# Binder variants against a DUF1841 family protein

The target is a DUF1841 family protein from Nitrospirota.

Target sequence: MPFYLLKESGMDYLFSKQALSIYFNVWERMKREEDLSGDSELIADAMRAHPEFDSLWPQGEAAFHPQEIDGYVVNPLIHTGLHVAVEKQLFQQDPEEVEVVFKALLEKGVPRHEAIHRIAGLWGNLYFLSVRRGGPLEETVYIEELKLLMEQTENS

Starting binder: MTILEELKAEHFREYEKLEDKLIRMIKNTNVSDPKERRKLARAMLKEEANFSKDFKKKAKARLSDADFKEMSEFIDFMLAGLFIYLFKLLD

This is the structural model for those sequences.
């Protein structure tokens, strides 16, 4: 996608409609219990965490079609890609604050999947705003929102 | 300015109007009530679908097949980001 490709991260491929074949191939390999590595393993992990999307991956473009789930509008490919993007940030510690906030959420009793989801919402919002305006993701804003997420999260 | 560039600029203007409408729908809904929240989400899906269909129809009439494919992917991508932002506001 020439207009909304951001050359500052290797994550743009996760969010393109052309990635549907990648997601379907990972889903098939996951179901056959094949070995997966790198980004494919992260994608498969995210798919296991979202069984509500399981019937959609073999349907092609349906996995890029918005769905209403529990009062949210969710695009399965985009949602899965956001989880992978956060997992890559954690692995790379880039920015370092992601792991700090993630661990703080876990210590407050937030389940791992939910902690990833909350961070993905913050990053996803800023990522798509950056594509809309044609500029880099505002990392300072992201870090500030991460710190607020940590501070505003009550122990459970 | 190409037709594709003209349509992307028009899309930004119409996208902002859609965003404002959806924000008003959110503000006028008791989002703490799960039934009202689901009804809101379905209404927002309908608004997005109508917007996408209408704009893609306009774009198809004016663009080559290759440029229409690019415009269509741009439309889908921008709308996916809109819902991430709007549902963040609900939390």
């Amino acid at each position: 996608m020439p207009f909304y490709l951001l050359k500052e991260s290797g994550m743009d491929y996760l969010f393109s409609k052309q990635a549907l074949s990648i997601y379907f191939n990972v889903w098939e390999r996951m179901k056959r219990e094949e070995d997966l590595s790198g980004d494919s393993e992260l994608i498969a992990d995210a798919m296991r965490a979202h069984p509500e999307f399981d019937s959609l991956w073999p349907q092609g473009e349906a996995a890029f079609h918005p769905q209403e789930i529990d009062g949210y509008v969710v695009n399965p490919l985009i949602h899965t890609g956001l989880h992978v993007a956060v997992e890559k940030q954690l692995f790379q510690q880039d920015p370092e604050e992601v792991e700090v906030v993630f661990k703080a959420l876990l210590e407050k009793g937030v389940p791992r999947h939910e902690a990833i989801h909350r961070i993905a919402g913050l990053w996803g919002n800023l990522y798509f705003l950056s594509v809309r305006r044609g500029g880099p993701l505002e990392e300072t804003v992201y870090i500030e929102e991460l710190k607020l997420l940590m501070e505003q999260t009550e122990n459970s | 300015m190409t037709i594709l560039e003209e349509l992307k600029a028009e899309h930004f203007r119409e996208y902002e109007k859609l965003e404002d409408k959806l924000i008003r729908m959110i503000k006028n809904t008791n989002v703490s009530d799960p039934k009202e929240r689901r009804k809101l989400a379905r209404a927002m899906l309908k608004e997005e679908a109508n917007f996408s269909k209408d704009f893609k129809k306009k774009a198809k009439a004016r663009l080559s097949d290759a440029d229409f494919k690019e415009m269509s992917e741009f439309i889908d991508f921008m709308l996916a980001g809109l819902f991430i932002y709007l549902f963040k506001l609900l939390d």

Every structure and outcome here reflects how a prediction model sees the interface, and none comes from a laboratory measurement.

## Y85P

What happens when the binder's Y85, which rests against target N125 from helix 3, becomes proline?

The swap is expected to enhance affinity, and this mutant becomes the running best. Proline still meets N125, and binder I84 gains target G121, although binder D91 loses its hydrogen bond to target Y72. Proline usually strains a helix, but here it may let its neighbours settle differently.

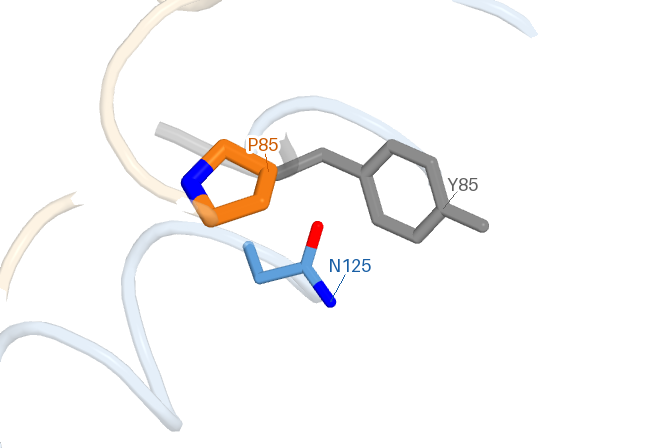
Y85P beside target N125, with the old side chain in gray, the new one in orange and target residues in blue. In every panel, a dashed line is a polar contact in that particular model; only those that persist from model to model count as bonds in the text.

## M44Y and L45F

In binder helix 2, M44 grazes target V73, while L45 lies against target P66, Q67, E68 and V73. How do two aromatic rings fare here?

They are expected to reduce affinity, so the running best stands. F45 keeps the leucine's partners and Y44 presses on target P66 and V73, but the binder shifts and its F83 loses those same residues. The added bulk may displace existing packing.

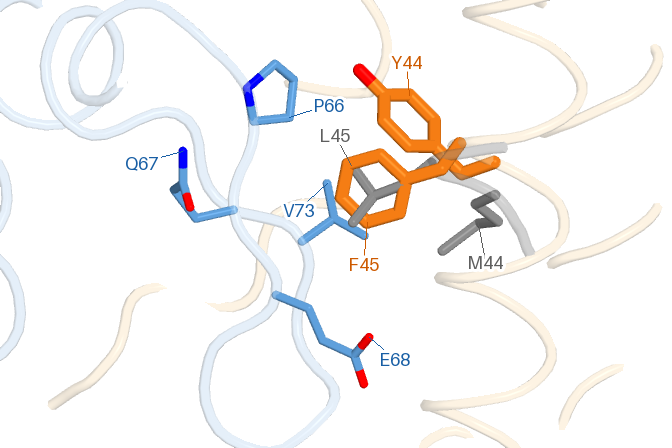
M44Y and L45F with target P66, Q67, E68 and V73.

## E73D

Does it matter if binder E73, in helix 3 and only brushing target Q18, is shortened to aspartate?

Predicted affinity hardly moves, and the swap is not kept. Aspartate retains both the charge and the marginal contact, which probably explains the indifference.

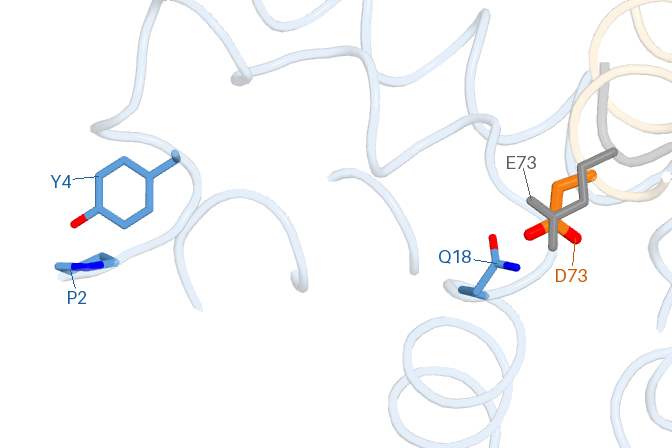
E73D near target P2, Y4 and Q18.

## A41Y and D91S

Binder A41 sits against target E68 from helix 2, and the terminal D91 skims target Y72. What if they become tyrosine and serine?

Reduced affinity is expected, and both swaps are dropped. Y41 reaches target E68, Y72 and V73, while S91 has no lasting partner. Binder R37 and R38 lose packing on this stretch, suggesting that the ring crowds them away, though neither swap is tested alone.

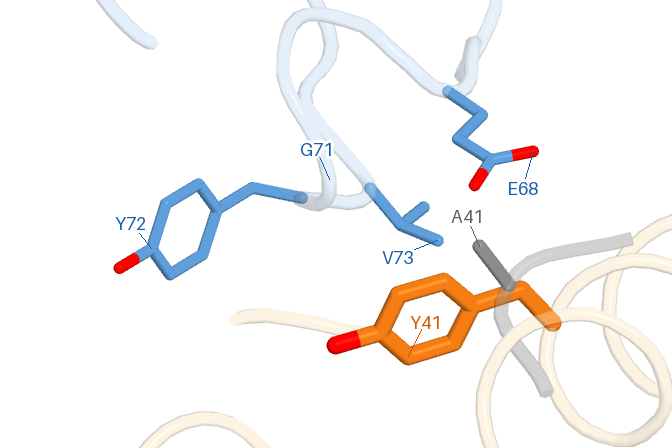
A41Y among target E68, G71, Y72 and V73.

## L89W and D91L

At the binder's C-terminal end, L89 and D91 both make glancing contact with target Y72. What do tryptophan and leucine do in their place?

The pair is expected to leave affinity about the same, so the running best stays. W89 leans on target Y72 and L91 on target H79, but contacts at a potentially mobile chain end may be worth little.

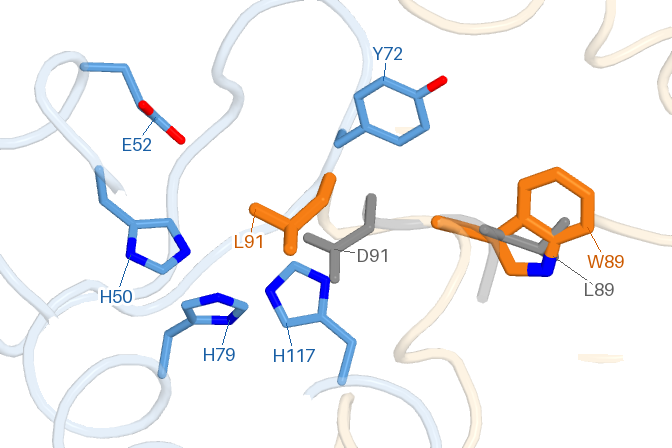
L89W and D91L with target H50, E52, Y72, H79 and H117.

## E73G

What if binder E73, with its faint touch on target Q18, gives up its side chain altogether?

No real change in affinity is predicted, and glycine is not adopted. It makes no consistent target contact, so the glutamate seems to contribute little.

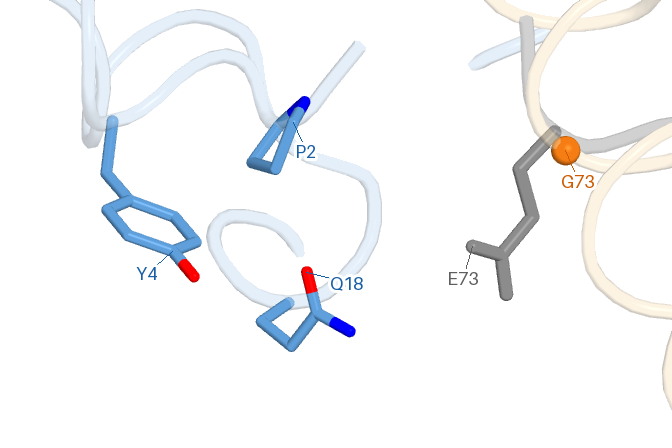
E73G near target P2, Y4 and Q18.

## L89W

How does tryptophan alone fare at binder L89, the helix 3 residue that grazes target Y72?

Expected affinity stays level, and leucine remains. This time the ring lies against target H79, L82 and H117. Its different placement in the two mutants suggests that it has no strongly preferred pocket.

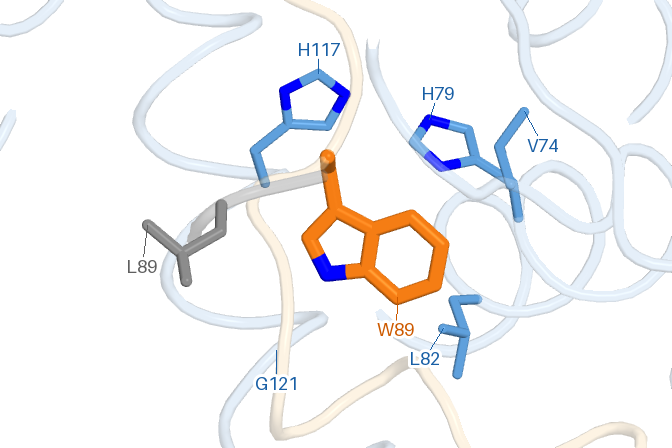
L89W near target H79, L82 and H117, with the old binder laid onto the new pose.

## A80L

Binder A80 faces target F64 and I78 from helix 3. What comes of enlarging it to leucine?

The mutant is predicted to bind about as well as the running best and is set aside. Leucine adds target F128, while binder D76 loses its salt bridge to target K17. The gain and loss may cancel.

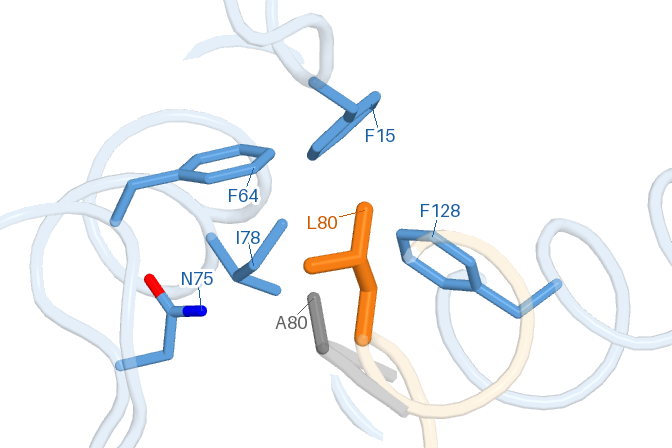
A80L with target F15, F64, N75, I78 and F128.

## K8F

Binder K8, in helix 1, has no regular partner on the target. Does phenylalanine there make a difference?

Affinity is expected to hold steady, so lysine stays. The ring finds target F3 and Y4, but packing by binder R38 and M78 loosens, perhaps offsetting the new hydrophobic contact.

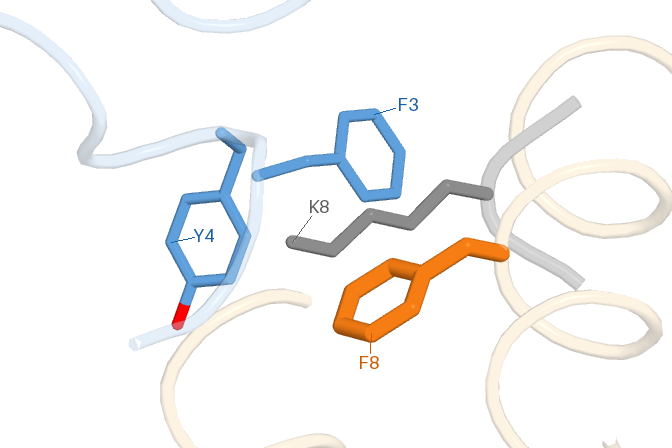
K8F beside target F3 and Y4.

## L45I and F77V

Binder L45 covers target P66, Q67, E68 and V73, while F77 in helix 3 meets target F15, F128 and V131. What follows when both become beta-branched residues?

Together they are expected to enhance affinity greatly, giving a new running best. I45 keeps the same partners, V77 retains only V131, and binder E19 gains a salt bridge to target R132. A smaller residue at 77 may let the helices seat more comfortably, or isoleucine may fit its patch better; the effects cannot be separated.

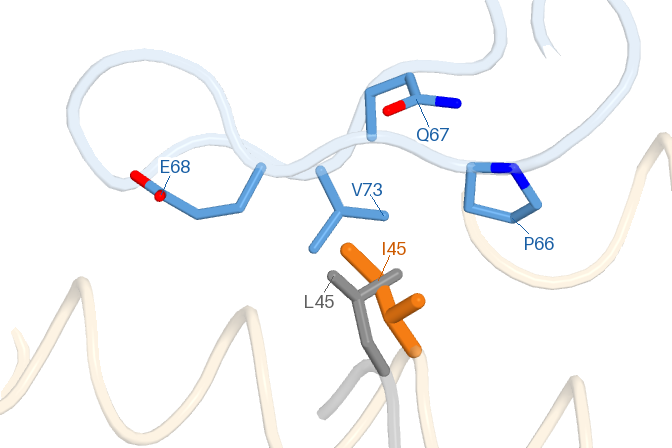
L45I against target P66, Q67, E68 and V73.

## F87N

Late in helix 3, binder F87 only just reaches target V73. How does a small, polar asparagine compare?

Enhanced affinity is expected, and the swap joins the running best. N87 rests on target Y72 and hydrogen bonds to the backbone of V73. This strand offers a polar group that phenylalanine cannot satisfy, a likely reason for the gain. Hydrogen bonds also appear from binder Y15 to target R132 and from binder R37 to the backbone of target D70.

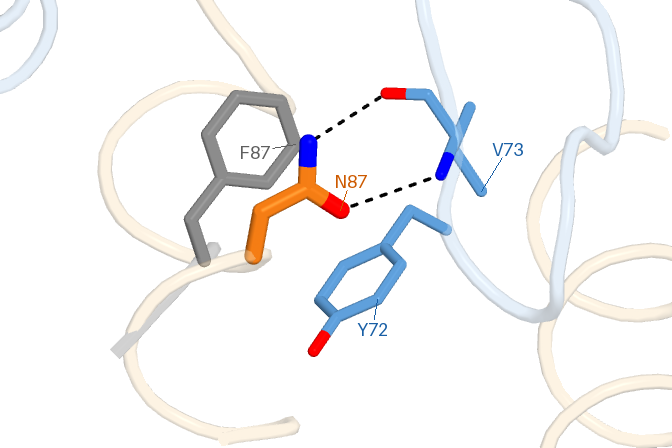
F87N beside target Y72 and V73.

## A80G

Binder A80 now contacts target I78 and F128. What does removing its methyl group do?

It is expected to have little effect on affinity, and alanine is retained. Glycine scarcely reaches either residue. Since leucine is also tolerated, side-chain size here appears to matter little.

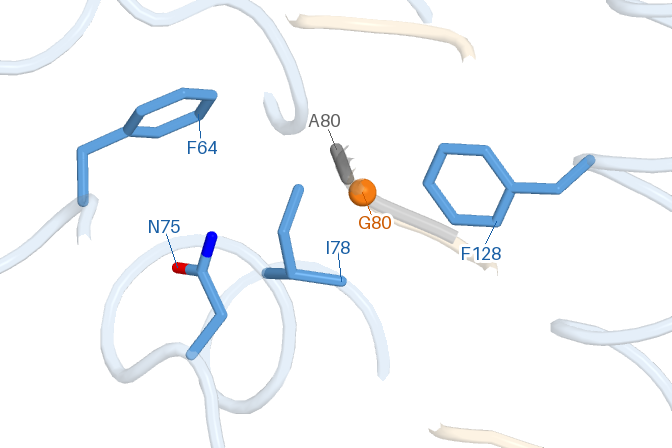
A80G with target F64, N75, I78 and F128.

## G81E and P85Y

In helix 3, binder G81 lightly touches target F128, and P85 sits on target N125. What if they become glutamate and tyrosine?

This mutant is expected to reduce affinity sharply and is discarded. E81 meets target F128 and L129 and forms a salt bridge with R132, but binder Y15 loses its hydrogen bond to that arginine, and Y85 only skims N125. A charge against hydrophobic residues may be costly. Tyrosine has already ranked below proline at 85, however, so glutamate's share is uncertain.

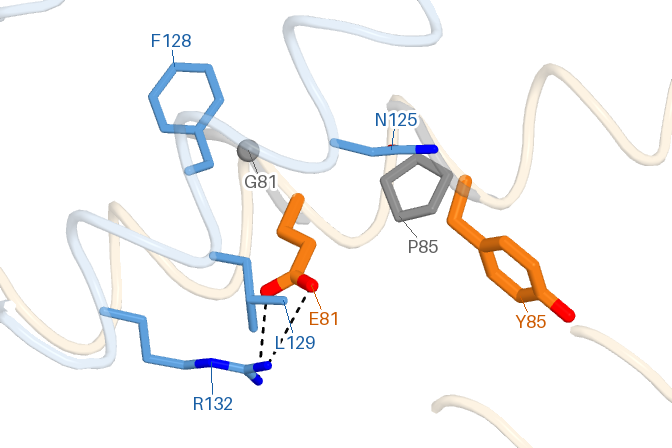
G81E and P85Y with target N125, F128, L129 and R132.

## E73D alongside I45, V77 and N87

Binder E73 still just brushes target Q18. Does aspartate behave differently in the present running best?

Predicted affinity is again essentially unchanged, and glutamate stays. D73 makes the same slight contact, probably too weak for side-chain length to count.

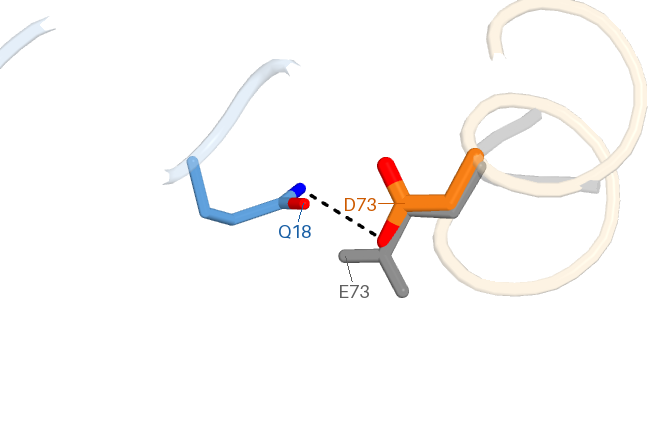
E73D beside target Q18.

## R38S and D76K

Binder R38 in helix 2 forms a salt bridge with target E68. Binder D76 in helix 3 forms another with target K17 and touches F64. What happens with serine and lysine instead?

The swaps are expected to reduce affinity, and neither is carried forward. S38 hydrogen bonds to E68, while K76 keeps F64 and pairs with target E61. These interactions may not repay the original salt bridges, though either swap could be responsible.

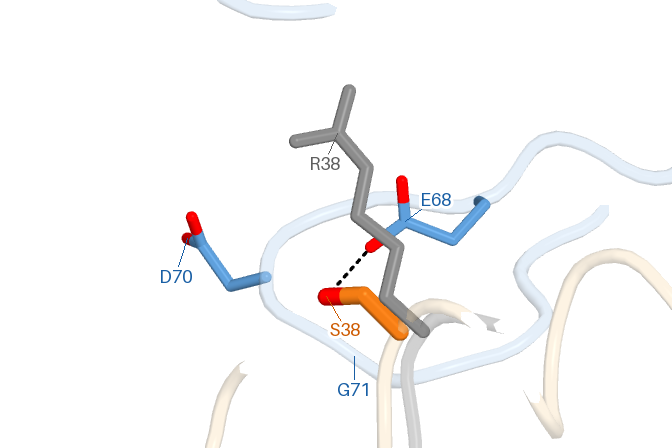
R38S near target E68, D70 and G71.

## F12L and M78I

Binder F12 in helix 1 and M78 in helix 3 both lie against target R132. How do leucine and isoleucine serve there?

The combination is expected to enhance affinity and becomes the running best. Both residues keep R132, and the binder's I78 adds target V131. Compact aliphatic groups may suit the valine and the arginine's hydrocarbon stem, but neither swap can be credited alone.

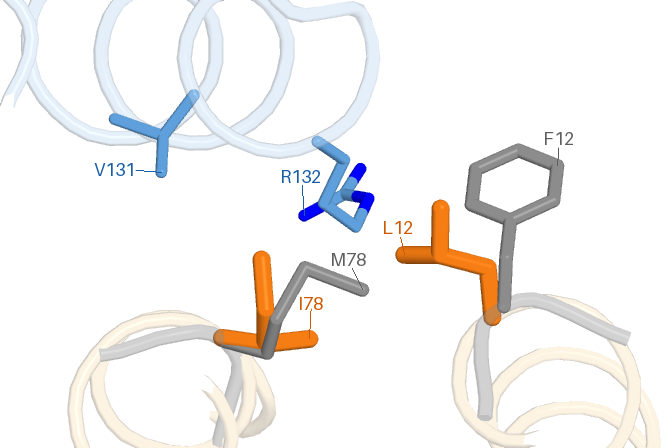
F12L and M78I with target V131 and R132.

## R38K and E73D

Binder R38 now rests against target E68, and binder E73 against target Q18. What comes of swaps that preserve both charges?

Affinity is expected to stay much the same, leaving the running best in place. K38 still contacts E68, and D73 hydrogen bonds to Q18. Lysine probably stands in adequately for arginine, while the new hydrogen bond may merely replace one to water.

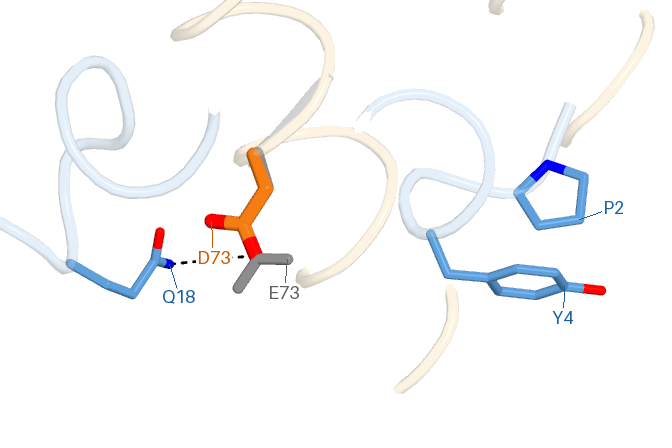
E73D near target P2, Y4 and Q18.

## Y85P, L45I, F77V, F87N, F12L and M78I together

The best design overall carries these six swaps, and its predicted affinity is far above that of the starting binder. The interface is modelled with confidence.

Final binder: MTILEELKAEHLREYEKLEDKLIRMIKNTNVSDPKERRKLARAMIKEEANFSKDFKKKAKARLSDADFKEMSEFIDVILAGLFIPLNKLLD

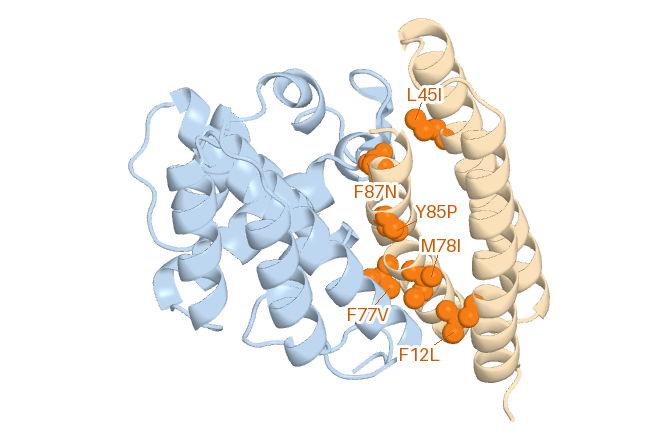
The final complex, with the target in pale blue, the binder in pale orange and the side chains that differ from the start as orange spheres.

What does this target want from a binder?

The predictions favor compact hydrophobic side chains on two patches. Binder A41, I45 and F83 cover the target stretch from P66 to V73, while binder L12, V77, I78 and I84 meet the target helix bearing F128, V131 and R132. Proline is preferred to tyrosine at binder position 85.

They also favor well-placed polar groups: binder N87 at the backbone of target V73, binder Y15 at target R132, positive residues at binder 38 and 42 near target E68, and an acid at binder 76 facing target K17. Changes at binder 8, 73, 80 and 89 make little predicted difference, even when they add contacts.

The mutants with lower predicted affinity put aromatic bulk at binder 41 or at 44 and 45, combine glutamate at 81 with tyrosine at 85, or give up the original charges at 38 and 76. Each of these cautions rests on paired swaps, so it applies most firmly to the combination tested.